Biochemist: The target is a DUF2849 domain-containing protein from unclassified Candidatus Tokpelaia, possibly just one domain of it: MPLKILTANRLIDGRPVWYCADGGWSEEFSDAAVADTPHACTLFELAARQAIASNKVVDATLINVESHNGSFVALRLRERIRANGPTTHRCAENQNIYGEYRVSL

The starting binder is a nanobody, numbered sequentially along its chain: QVQLQESGGGLVQAGGSLRLSCAASGSSSSNYVMGWYRQAPGKEREFVAAILSTQISAYADSVKGRFTISRDNAKNTVYLQMNSLKPEDTAVYYCAVESLFRGSRKYWGQGTQVTVSS

How does it sit?

Structural biologist: All structures and outcomes here are model predictions, untested by experiment. The nanobody lies against a target helix, with its Val33, Leu52 and Ala58 around the target's Leu43, and its framework Tyr37 and Phe47 meeting His39. CDR3 reaches the target's Asp31, Val34, Asp36 and Phe44.

Biochemist: What does serine 30 to arginine do in CDR1?

Structural biologist: It is predicted to be harmless, but no better, so serine stays. Ser30 only grazes the target's Ala21 and Asp22. Arginine grazes just Ala21, making no salt bridge with the nearby aspartate.

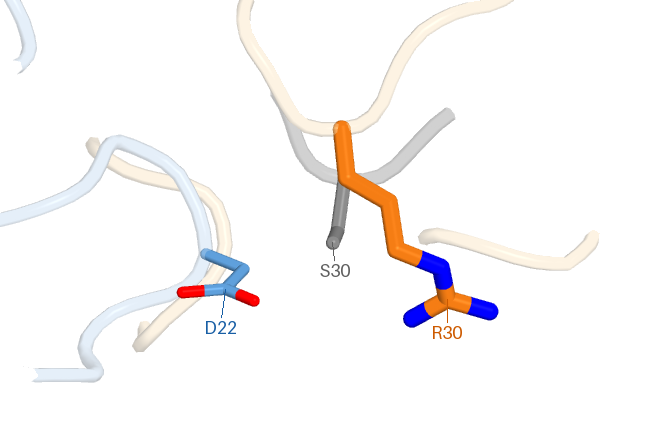
Serine 30 to arginine near the target's Asp22, with the old side chain gray, the new one orange and target residues blue. These views use one predicted model apiece and draw its polar contacts as dashes; only those that persist from model to model count as bonds in the text.

Biochemist: And valine 33 to isoleucine, also in CDR1?

Structural biologist: That variant scores above the starting design and becomes the baseline. Isoleucine keeps valine's contact with the target's Leu43 and also reaches Ala40, so its extra carbon probably fills a hydrophobic gap. Elsewhere, the binder's Arg102 gains contact with the target's Phe72.

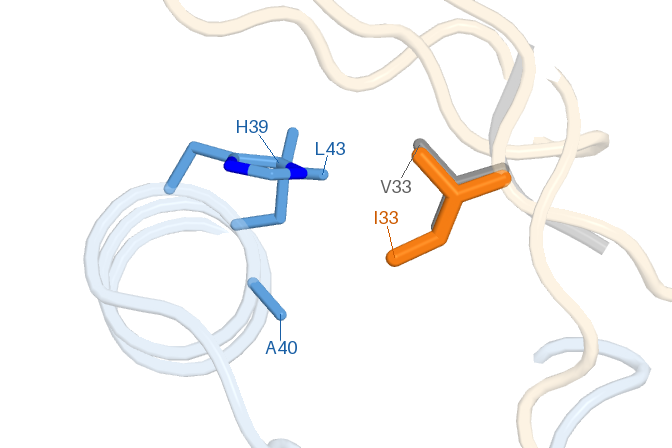
Valine 33 to isoleucine, with the target's His39, Ala40 and Leu43.

Biochemist: What about serine 57 to leucine in CDR2?

Structural biologist: It is expected to hurt badly. Ser57 lightly brushes the target's Leu43 and Leu46. The leucine variant cannot be placed reliably on the target, so crowding is only a guess.

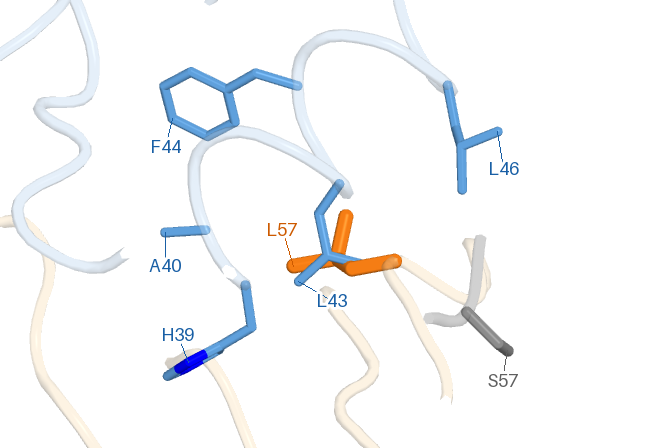
Serine 57 to leucine, overlaid on the earlier design's pose, with the target's His39, Ala40, Leu43, Phe44 and Leu46.

Biochemist: And serine 57 to isoleucine?

Structural biologist: This scores far below the baseline. Like serine, isoleucine only skims the target's Leu43 and Leu46. The binder's Gln55 gains a hydrogen bond to Gln50, and its Ile56 gains contact with Leu43. Those gains don't explain the drop, though they may reflect a displaced loop.

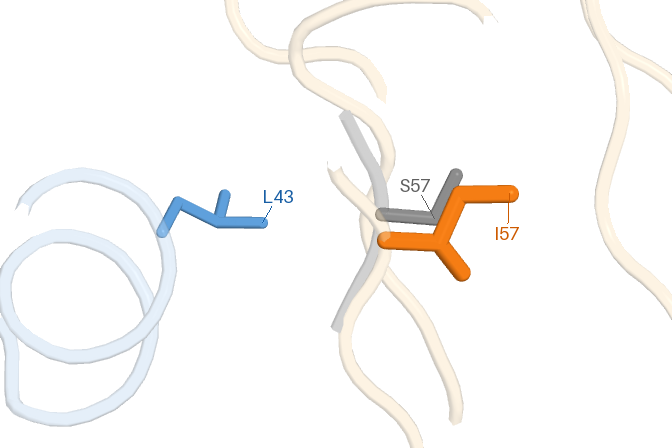
Serine 57 to isoleucine beside the target's Leu43.

Biochemist: In CDR3, how does leucine 100 to arginine fare?

Structural biologist: It is predicted to destabilize the complex. Leu100 rests against the target's Ala21 and Phe44 and makes a backbone-to-backbone hydrogen bond with Val34. Arginine keeps the packing and bonds to Ala21's backbone, but the Val34 bond goes, as does the binder's Arg102 contact with Phe72. A long, charged side chain may suit this nonpolar patch poorly.

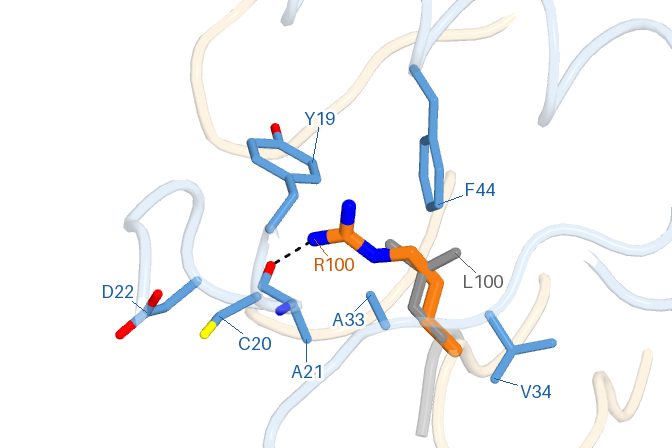
Leucine 100 to arginine among the target's Tyr19, Cys20, Ala21, Asp22, Ala33, Val34 and Phe44.

Biochemist: Back in CDR1, what about isoleucine 33 to aspartate?

Structural biologist: Expect a large reduction in predicted affinity. Snug contacts with the target's Ala40 and Leu43 give way to faint ones with His39 and Leu43, and the binder's Arg102 leaves Phe72. Putting a charge against that hydrophobic surface is probably costly.

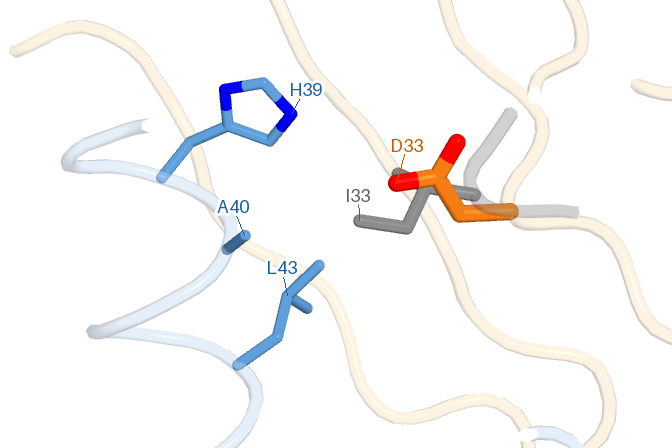
Isoleucine 33 to aspartate, with the target's His39, Ala40 and Leu43.

Biochemist: And isoleucine 33 to glutamine?

Structural biologist: That is predicted to be harmful, though less so than aspartate. Glutamine holds the target's Leu43 but loses Ala40. It hydrogen-bonds to His39, while the binder's Glu98 loses its own bond to that histidine. Trading one bond for another apparently cannot repay the lost packing.

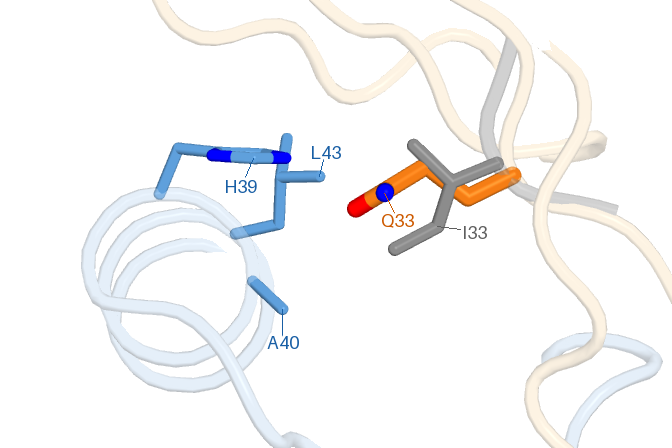
Glutamine replacing isoleucine 33 near the target's His39, Ala40 and Leu43.

Biochemist: What happens with isoleucine 56 to leucine in CDR2?

Structural biologist: It scores level with the baseline, so isoleucine stays. Both lie against the target's Leu46 and Ala47. Leucine gives up Gln50, suggesting that the hydrophobic contacts matter more.

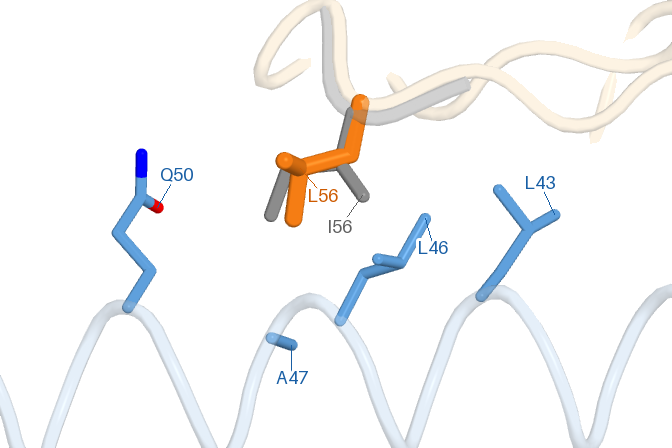
Isoleucine 56 to leucine, with the target's Leu43, Leu46, Ala47 and Gln50.

Biochemist: How about leucine 100 to threonine?

Structural biologist: The swap is expected neither to help nor to hurt, and isn't kept. Threonine exchanges the target's Ala21 and Phe44 for Ala33, and the binder's Arg102 loses Phe72. Unlike arginine, it preserves the backbone bond to Val34, which may be why it is tolerated.

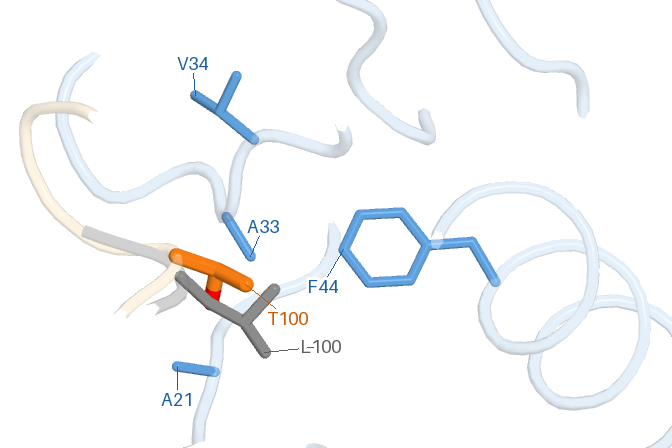
Leucine 100 to threonine, with the target's Ala21, Ala33, Val34 and Phe44.

Biochemist: And asparagine 31 to arginine in CDR1?

Structural biologist: Predicted affinity is essentially unchanged, and asparagine stays. Either residue leans on the target's Ala21, and the added charge finds no partner. The binder's Arg102 again leaves Phe72, so that contact looks dispensable.

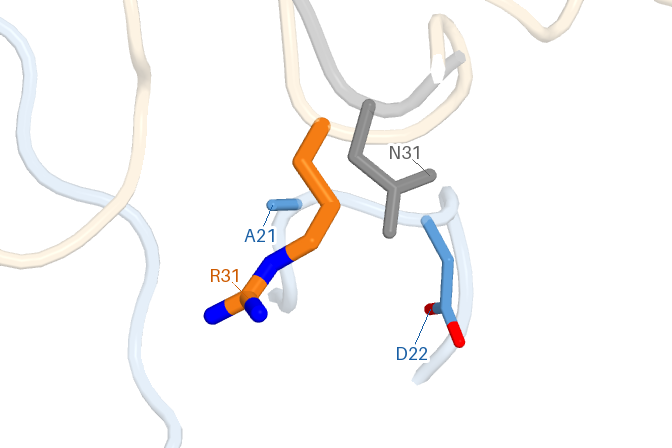
Asparagine 31 to arginine near the target's Ala21 and Asp22.

Biochemist: What does serine 57 to alanine do?

Structural biologist: It is predicted to be harmless, without displacing the baseline. Alanine has the same marginal contact with the target's Leu43 and Leu46. Serine's hydroxyl seems unnecessary, and small size may be what counts.

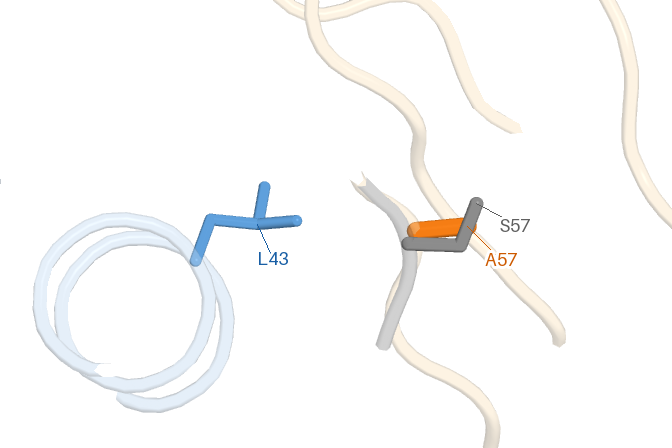
Serine 57 to alanine beside the target's Leu43.

Biochemist: What about isoleucine 51 to tryptophan in CDR2?

Structural biologist: This is predicted to be very harmful. Ile51 hardly meets the target's Leu43, and with tryptophan no trustworthy arrangement emerges. This position often faces a nanobody's core, so the large ring might distort the loop's support.

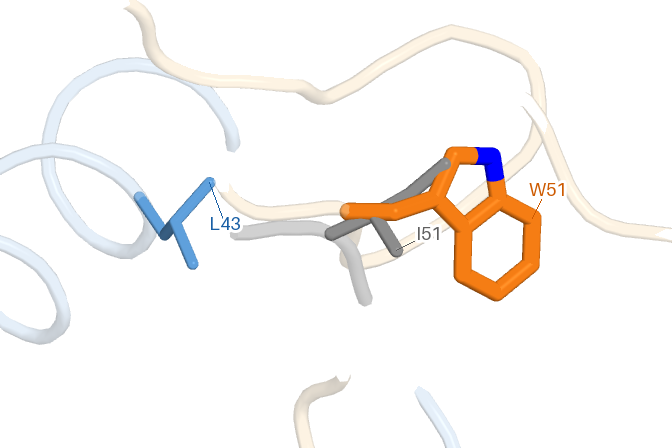
Isoleucine 51 to tryptophan near the target's Leu43.

Biochemist: And alanine 58 to tryptophan, in the same loop?

Structural biologist: That variant falls far below the baseline. Ala58 fits against the target's Thr42 and Leu43, while the tryptophan variant's placement is too uncertain to interpret. There is plausibly no room for an indole ring so close to the helix.

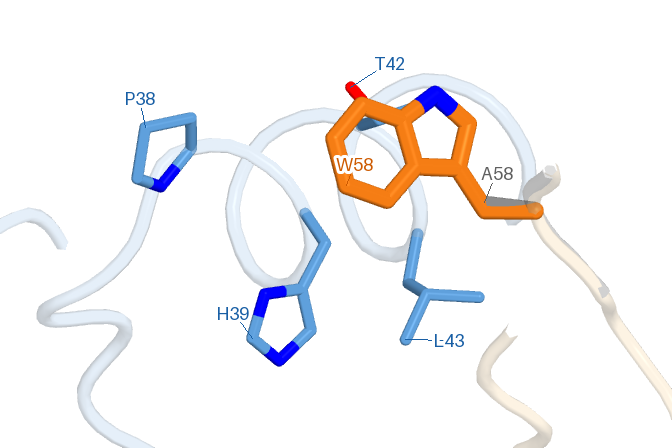
Alanine 58 to tryptophan, overlaid on the earlier design's pose, with the target's Pro38, His39, Thr42 and Leu43.

Biochemist: How does serine 104 to leucine fare in CDR3?

Structural biologist: It is predicted to stabilize the complex and joins Ile33 in the new baseline. Ser104 hydrogen-bonds to the target's Asp36 in the starting design, but only grazes it once Ile33 is present. Leucine nestles against Leu3, Val34 and Asp36, likely burying more nonpolar surface. The gain comes despite the binder's Arg102 losing Phe72.

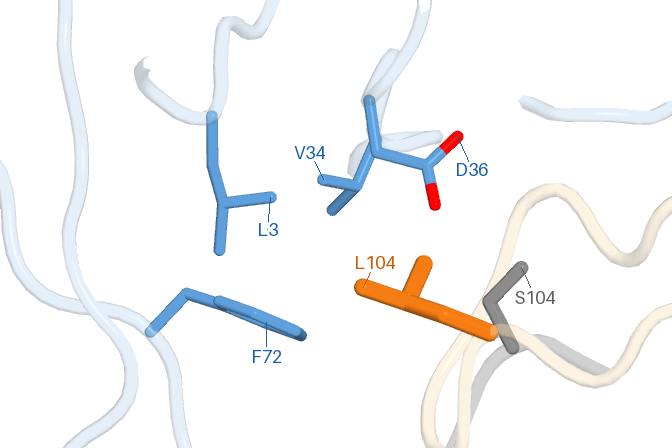
Serine 104 to leucine, with the target's Leu3, Val34, Asp36 and Phe72.

Biochemist: And leucine 100 to isoleucine?

Structural biologist: This is expected to enhance affinity and is carried forward. Isoleucine retains the target's Ala21 and Phe44 and the Val34 backbone bond, and adds Ala33, as threonine does. Both branch close to the backbone, which may help them reach it.

Elsewhere, the binder's Ser30 settles against Asp22, its Ser53 hydrogen-bonds to Ala21's backbone, and its Lys106 forms a salt bridge with Asp36, while its Asn31 leaves Ala21 and Asp22. The benefit may partly come from these rearrangements.

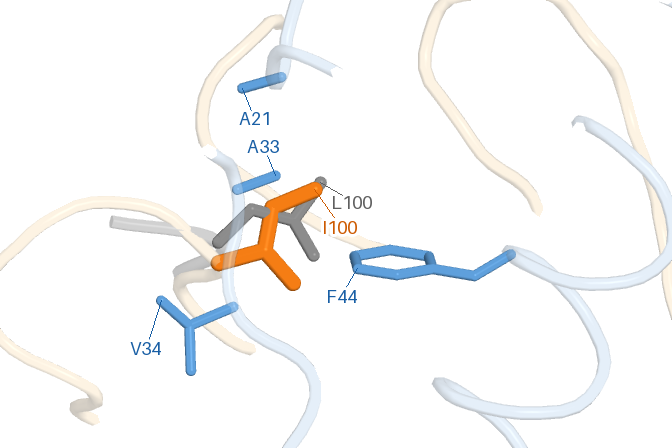
Leucine 100 to isoleucine, with the target's Ala21, Ala33, Val34 and Phe44.

Biochemist: What about serine 57 to aspartate?

Structural biologist: It is expected to hurt severely, so serine stays. Aspartate still only brushes the target's Leu43 and Leu46, but the new contacts of the binder's Ser30, Ser53 and Lys106 vanish. Since leucine and isoleucine also fare badly, extra size may be the shared problem, perhaps compounded here by charge.

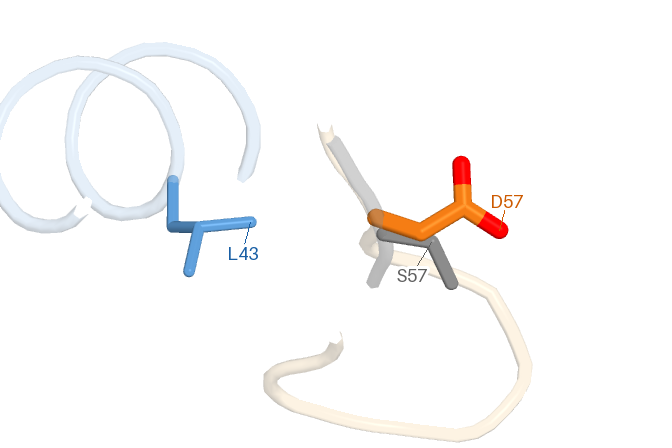
Serine 57 to aspartate beside the target's Leu43.

Biochemist: Which design comes out best overall?

Structural biologist: The one combining valine 33 to isoleucine, serine 104 to leucine and leucine 100 to isoleucine. It scores far above the start, with a confidently predicted interface.

Its sequence is: QVQLQESGGGLVQAGGSLRLSCAASGSSSSNYIMGWYRQAPGKEREFVAAILSTQISAYADSVKGRFTISRDNAKNTVYLQMNSLKPEDTAVYYCAVESIFRGLRKYWGQGTQVTVSS

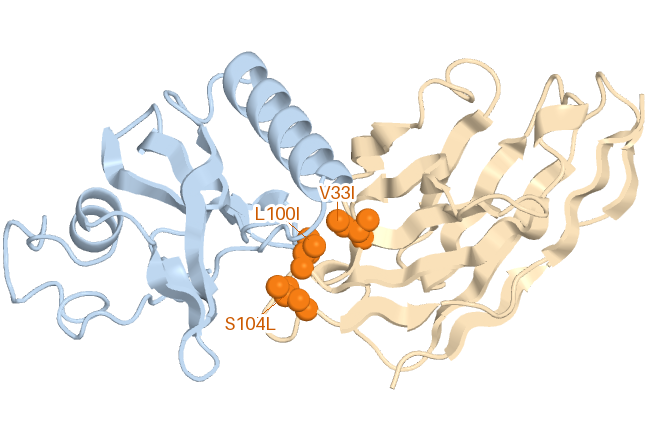
The final complex, with the target pale blue, the binder pale orange and side chains that differ from the start as orange spheres.

Biochemist: So what does this target want from a binder?

Structural biologist: The predictions favor moderately sized hydrophobic side chains: Ile33 against the target's Ala40 and Leu43, Ile100 against Ala21, Ala33 and Phe44, and Leu104 against Leu3, Val34 and Phe72. Position 100 should keep its backbone bond to Val34, and position 56 accepts isoleucine or leucine.

The binder's Tyr37, Phe47 and Glu98 around His39, Leu52 at Leu43, Phe101 at Asp31 and Lys106 at Asp36 also carry the modelled interface, though no variant probes them directly.

On the binder, the predictions favor keeping 57 and 58 small, and avoiding tryptophan at 51, aspartate or glutamine at 33, and arginine at 100. Arginine at 30 or 31 brings no predicted gain.